# Mutating an antibody Fv against a deazaflavin-dependent nitroreductase

The target is a deazaflavin-dependent nitroreductase family protein from the Terrabacteria group. The binder, an antibody Fv, meets it at a mostly helical site bordered by loops and a strand.

Target sequence: MNPTDSPIDWVAKHIKEYIETDGRKGHRRWGVTTLLLITRGRRSGLPRRTALIYGTDGERLVVVGSNGGADAHPAWYLNLLAEPSAHVQVGAEQFAVTAVEAEGEERERLWEMMAGLWADYERYRTGTSRAIPVVVLERAGPSAG

Starting design: VH: QVQLQESGPGLVKPSETLSLTCTVSGFSVSSYFLHWVRQAPGKGLEWLGVITSNGQTFYNTPFTSRLTISVDTSKNQFSLKLSSVTAADTAVYYCARSDSGALAHWGQGTLVTVSS VL: EIVLTQSPDFQSVTPKEKVTITCRASQSVSYGLHWYQQKPDQSPKLLIKHADLLHSGIPSRFSGSGSGTDFTLTINSLEAEDAATYYCQQARFFPRTFGQGTKLEIK

Backbone model:
Amino acid sequence: MNPTDSPIDWVAKHIKEYIETDGRKGHRRWGVTTLLLITRGRRSGLPRRTALIYGTDGERLVVVGSNGGADAHPAWYLNLLAEPSAHVQVGAEQFAVTAVEAEGEERERLWEMMAGLWADYERYRTGTSRAIPVVVLERAGPSAG
Amino acid sequence: QVQLQESGPGLVKPSETLSLTCTVSGFSVSSYFLHWVRQAPGKGLEWLGVITSNGQTFYNTPFTSRLTISVDTSKNQFSLKLSSVTAADTAVYYCARSDSGALAHWGQGTLVTVSS
Amino acid sequence: EIVLTQSPDFQSVTPKEKVTITCRASQSVSYGLHWYQQKPDQSPKLLIKHADLLHSGIPSRFSGSGSGTDFTLTINSLEAEDAATYYCQQARFFPRTFGQGTKLEIK
Repeated sequence: MNPTDSPIDWVAKHIKEYIETDGRKGHRRWGVTTLLLITRGRRSGLPRRTALIYGTDGERLVVVGSNGGADAHPAWYLNLLAEPSAHVQVGAEQFAVTAVEAEGEERERLWEMMAGLWADYERYRTGTSRAIPVVVLERAGPSAG
Repeated sequence: QVQLQESGPGLVKPSETLSLTCTVSGFSVSSYFLHWVRQAPGKGLEWLGVITSNGQTFYNTPFTSRLTISVDTSKNQFSLKLSSVTAADTAVYYCARSDSGALAHWGQGTLVTVSS
Repeated sequence: EIVLTQSPDFQSVTPKEKVTITCRASQSVSYGLHWYQQKPDQSPKLLIKHADLLHSGIPSRFSGSGSGTDFTLTINSLEAEDAATYYCQQARFFPRTFGQGTKLEIK
């Protein structure tokens, strides 16, 4: 089954297993690594959780706002625009992050990395006129480490 | 303008280490995924491994104990070391750069023969 | 490991005819499937990326289709220079894997 063809049901099951096993099931899946991202809903103010493929750039985490190639930005990205403070679970580790959108040459380098890890990103980019954001998640203080 | 060129010994003795270097031009080794692929005489293509733009390596399963891929950013080169070689490692070795997962740029290939 | 099985292994073809080559993956690779052409004593050359996107500089007689587990490379009007071995390659999972190849020869 192609994960992009059934994202909601598969994402919900993936998140449940991730939480229940402290990431032992789900951190590495589908040939990639995934994290859980918790943002503040921009309308409700309530915490919203989703699962994303991530790459690393040094100590920074990199995620892509592809929304499966849809013309609309994903809700988690819009939440981060309104409030860039967020939390992640990476495997068994949970910590606070601050989101920064990559621009220019850095964006292009990180895009190439992410599309190398998950080839569908390139197909999503060519299938939409929307500029797909590349978001860097940096550990935030205080030392949650 | 993007170019990749393999270099190294064409003959390696059994049990020794096969060592190859790929010299690139037109791009930085630190900005792209860099692969090694080989082809035994008369056979198909076999993916060996990759080093990512942030230095992470992934190796094909049969080679995980014998293969090392590394980068030298100061020389704009990346390399292959394959230890404990046998005649089964005789092949043409290619270096390649991927663009978003597709191997768009290849070196010309270099034949390495493992023989006593 | 993802196994890619190409069909046929070998085909003798007539110029100007339509040729199809298939690639079947042992599990879904979504659109992470690429096609390469290799002529004798040459490096492989990328033809089709991401299942159906024609690579820059490749003639429009080449096309790709499919997703998931079943993929097809089509040459709509074969030319003599298209005699070569063709490989599919998946790039959804590590390790990357190639199909066994399909050799096309001209009648």

The site centres on target residues R109 to T126, where M113, A115, G116, L117, W118 and A119 lie among the charged E112, D120, E122 and R123. Target W30, G31 and T56 complete it.

Binder residues are marked VH or VL, and numbering is sequential along each chain. Each mutant is built from and compared with the reference, the best design so far. All structures and outcomes here come from computation, not from an assay.

## VL Y31D

Problem: VL Y31, in CDR-L1, rests against target R123. Which direction does predicted binding move with aspartate there?

Solution: Sharply downward, so the reference stays. The mutant has no reliable modelled complex, but the new negative charge may be repelled by nearby target D120.

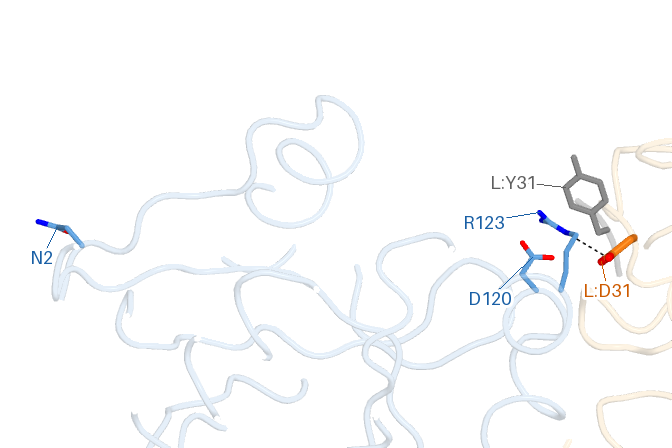
VL Y31D beside target N2, D120 and R123, with the old side chain in gray, the new one in orange and target residues in blue. In every panel, a dashed line is a polar contact in that particular model; the text counts only contacts that most of the models share.

## VH G101S

Problem: VH G101, in CDR-H3, only grazes target A115 and G116. Does serine improve or worsen predicted binding?

Solution: It improves it greatly, and this mutant becomes the reference. Serine keeps those light contacts and also reaches target A119, while VH N54 now leans on target M113. A small side chain may fill a gap against the helix, or steady a loop that glycine leaves flexible.

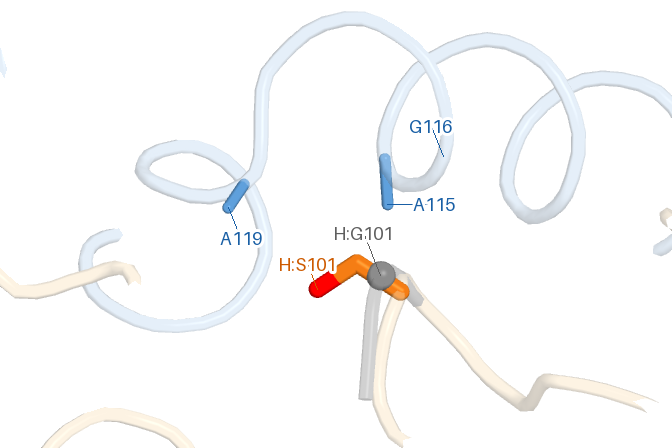
VH G101S with target A115, G116 and A119.

## VL Y31E

Problem: Glutamate replaces the VL Y31 ring that lies against target R123. Does this sacrifice predicted binding strength?

Solution: Yes, a great deal of it, and tyrosine stays. No dependable complex emerges. Although glutamate could in principle pair with target R123, the losses with both acids suggest that repulsion from target D120 matters more.

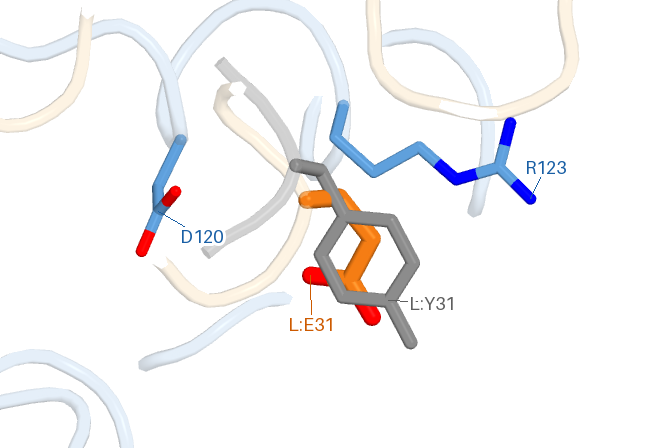
VL Y31E with target D120 and R123.

## VH T57I

Problem: VH T57, in CDR-H2, has no consistent contact with the target. Is isoleucine expected to make the Fv bind better?

Solution: Yes, predicted binding goes up, and VH T57I joins the reference. Isoleucine makes no consistent contact either, so the contacts do not explain the gain. An indirect effect on the loop is possible.

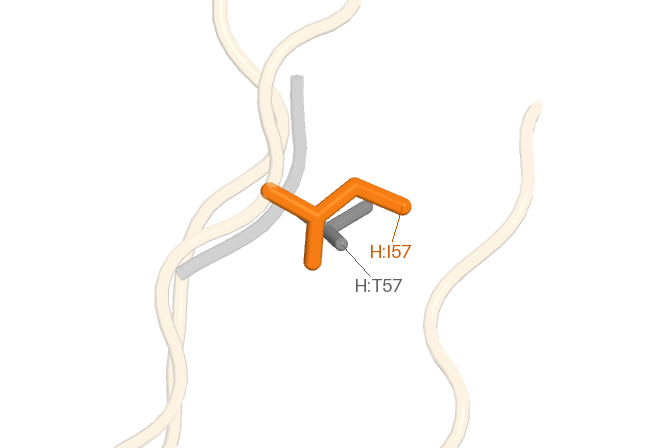
VH T57I, with no target residue close enough to be drawn.

## VL G32V

Problem: VL G32, in CDR-L1, brushes target A119 and D120. Which way does computed binding move with valine?

Solution: Downward, so glycine stays. Valine presses more fully against both residues, but the hydrogen bond from VL S30 to target D120 disappears. The branched side chain probably crowds the loop, costing more than the extra contact returns.

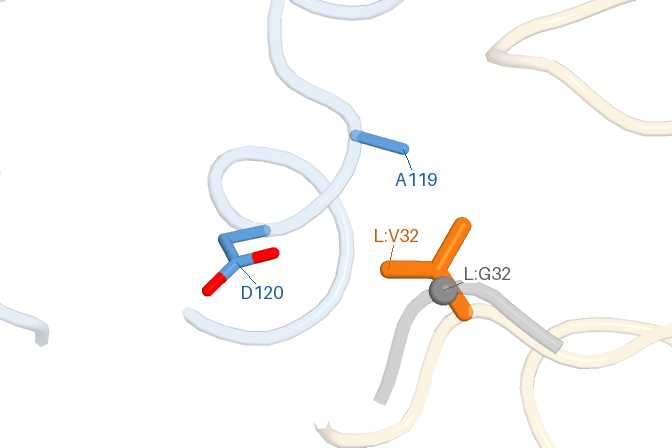
VL G32V with target A119 and D120.

## VH F33H

Problem: VH F33, in CDR-H1, covers target M113, G116 and L117. Does histidine improve or worsen modelled binding?

Solution: It worsens it severely, and the reference is unchanged. The Fv cannot be placed with confidence. Histidine is aromatic too, but its smaller, more polar ring is probably a poor match for this hydrophobic patch.

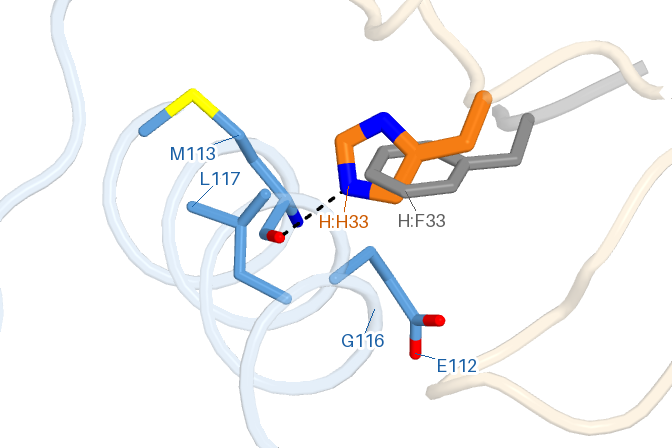
VH F33H with target E112, M113, G116 and L117.

## VH S100A

Problem: VH S100, in CDR-H3, hydrogen-bonds to target E112 and E122, rests against the latter, and also makes a backbone hydrogen bond with E112. Does alanine sacrifice binding strength in the prediction?

Solution: No, predicted strength improves, and the mutation is carried forward. Alanine gives up the side-chain hydrogen bonds but keeps the backbone bond and the packing. The hydroxyl's bonds may not repay the cost of stripping water from these polar groups.

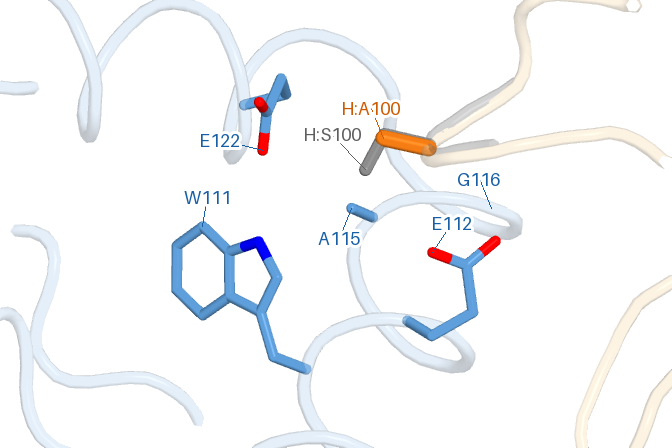
VH S100A with target W111, E112, A115, G116 and E122.

## VL G32Y

Problem: VL G32 makes only light contact with target A119 and D120. Does tyrosine make the Fv a better binder in the model?

Solution: No, it is predicted to bind far worse, and glycine is kept. There is no trustworthy complex to inspect. Together with valine, the result suggests a tight space where the penalty grows with side-chain size.

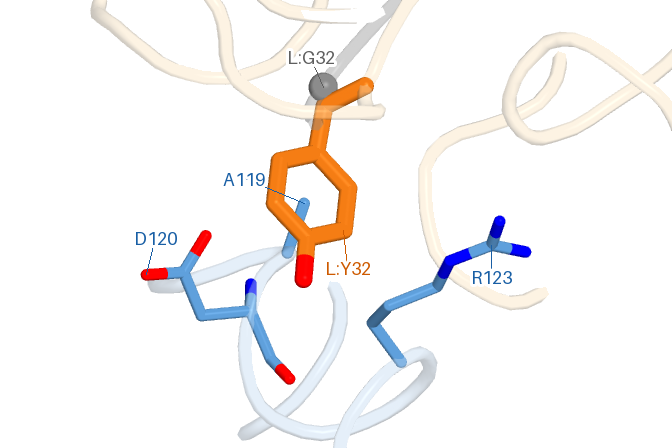
VL G32Y with target A119, D120 and R123.

## VL Y31F

Problem: Phenylalanine removes the hydroxyl from VL Y31, which sits against target R123. Where does predicted binding move?

Solution: Nowhere much; it stays about flat, and the reference keeps tyrosine. Phenylalanine lies against the same arginine, so the hydroxyl appears dispensable.

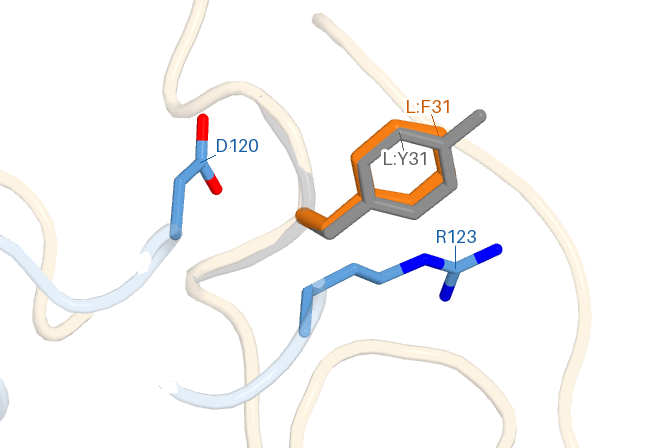
VL Y31F with target D120 and R123.

## VL Y31N

Problem: Asparagine swaps the VL Y31 ring beside target R123 for a small, neutral amide. Does that improve or worsen computed binding?

Solution: It worsens it, though less than the acids do, and the reference holds. Asparagine still contacts target R123, while VL H50 loses its backbone hydrogen bond with that residue. One possible cost is a partly buried amide without a good partner.

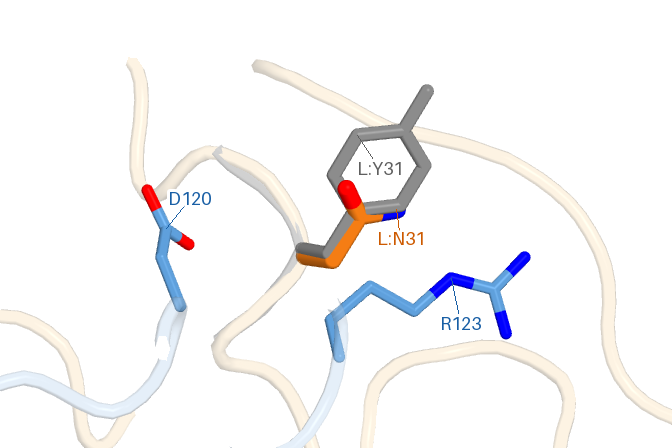
VL Y31N with target D120 and R123.

## VL Y31A

Problem: Alanine leaves only a methyl group where VL Y31 meets target R123. Is binding strength expected to suffer?

Solution: No, predicted strength is roughly preserved, and the reference stays as it is. Alanine still touches the arginine. The VL H50 backbone bond is lost here too, so that loss alone cannot explain the asparagine result. The position seems to tolerate losing its ring better than gaining an amide or acid.

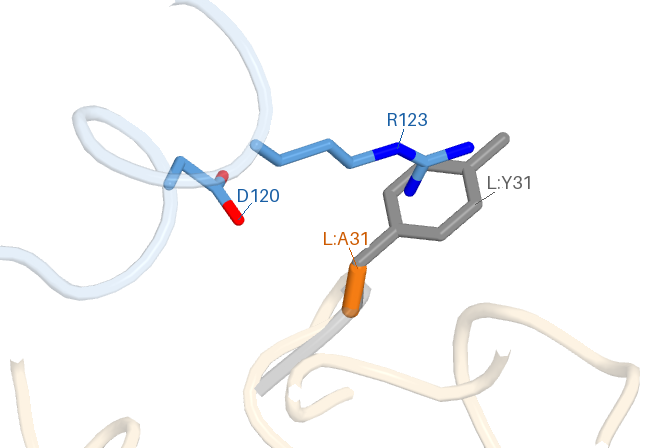
VL Y31A with target D120 and R123.

## VH S101W

Problem: VH S101, introduced earlier, lightly touches target A115, G116 and A119. Does tryptophan give better modelled binding?

Solution: No, predicted binding is much worse, so serine remains. The mutant's placement is uncertain, but the space against the helix probably has room for serine and not for a bulky indole.

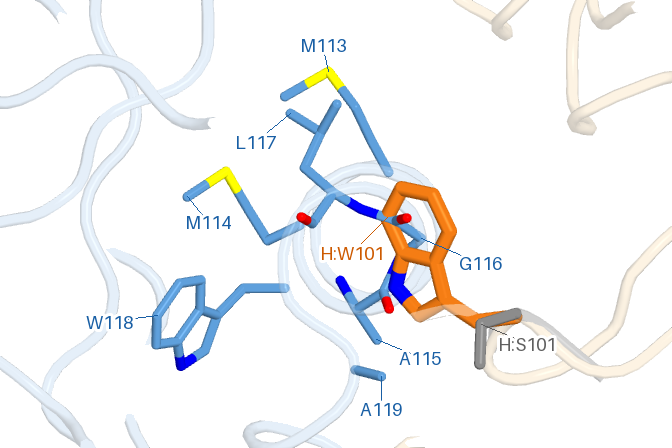
VH S101W laid onto the earlier design's pose, with target residues M113 through A119.

## VL R92F

Problem: In the reference, VL R92 of CDR-L3 lies against target W118 and hydrogen-bonds to the backbone of target W30. Which direction does predicted binding take with phenylalanine?

Solution: It stays about level, and arginine is retained. Phenylalanine loses the hydrogen bond but keeps the contact with target W118. Covering that tryptophan may matter more than charge, or the ring may compensate for the missing bond.

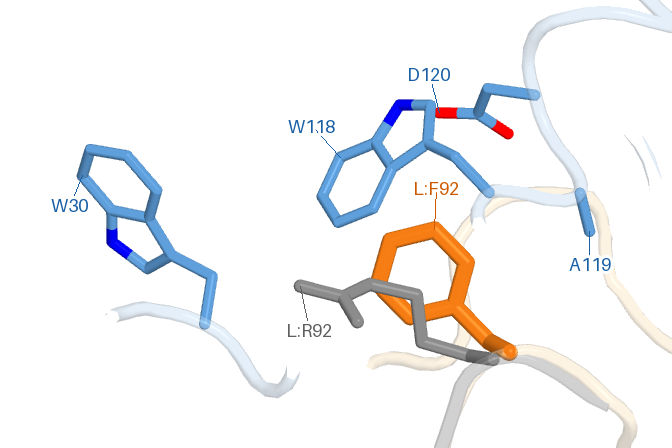
VL R92F with target W30, W118, A119 and D120.

## VL S30Y

Problem: VL S30, in CDR-L1, hydrogen-bonds to target D120. Is tyrosine predicted to improve or worsen binding?

Solution: To worsen it, so serine stays. Tyrosine only skims target W30 and D120, and the hydrogen bond is gone. Its hydroxyl probably sits too far out to stand in for serine's, and a contact gained between VL F93 and target G31 apparently does not compensate.

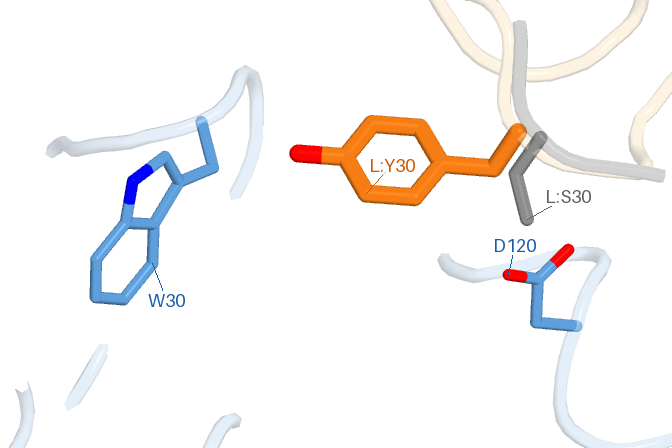
VL S30Y with target W30 and D120.

## VH F33K

Problem: Lysine replaces the VH F33 ring over target M113, G116 and L117. Does this sacrifice computed binding strength?

Solution: Yes, heavily, and phenylalanine stays. No reliable arrangement is predicted. As with histidine, the likely cause is lost hydrophobic packing, here with the added cost of a charge on a nonpolar surface.

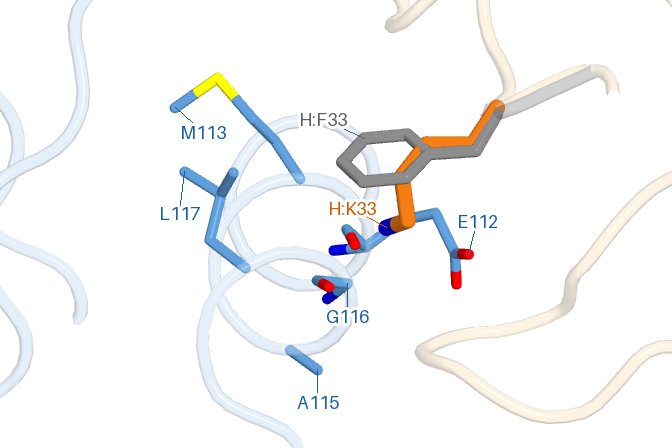
VH F33K laid onto the earlier design's pose, with target E112, M113, A115, G116 and L117.

## VH T57I+S100A+G101S

The best design overall carries VH T57I+S100A+G101S, with VL unchanged. It is predicted to bind far better than the start, and its interface is modelled with confidence.

Final design: VH: QVQLQESGPGLVKPSETLSLTCTVSGFSVSSYFLHWVRQAPGKGLEWLGVITSNGQIFYNTPFTSRLTISVDTSKNQFSLKLSSVTAADTAVYYCARSDASALAHWGQGTLVTVSS VL: EIVLTQSPDFQSVTPKEKVTITCRASQSVSYGLHWYQQKPDQSPKLLIKHADLLHSGIPSRFSGSGSGTDFTLTINSLEAEDAATYYCQQARFFPRTFGQGTKLEIK

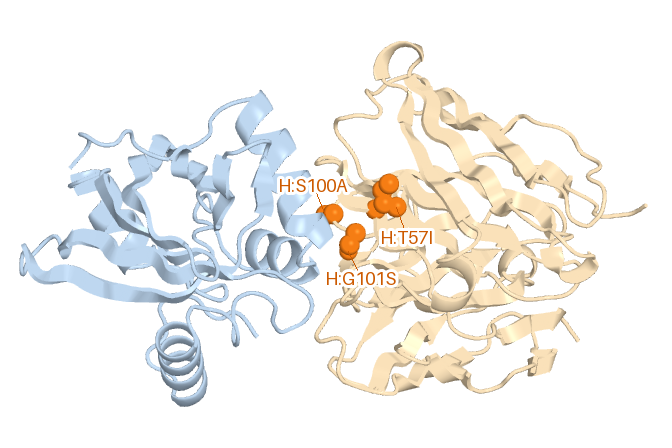
The final complex, with the target in pale blue, the binder in pale orange and the side chains of VH T57I+S100A+G101S as orange spheres.

## What this target wants from a binder

The predictions favor a hydrophobic ring at VH 33, covering target M113, G116 and L117, and small residues close to the helices: alanine at VH 100, serine at VH 101 and glycine at VL 32. They also prefer isoleucine to threonine at VH 57, for reasons the contacts do not reveal.

They favor serine at VL 30, hydrogen-bonded to target D120. VL 31 accepts tyrosine, phenylalanine or alanine against target R123, and VL 92 accepts arginine or phenylalanine against target W118. The final model also has polar links from VH N54 to target T56, VL D52 to target R123 and VL R96 to the target G116 backbone, though no mutant probes them.

The changes to avoid, by these predictions, are histidine or lysine at VH 33, acids or asparagine at VL 31, and added bulk at VL 30, VL 32 or, beyond serine, VH 101.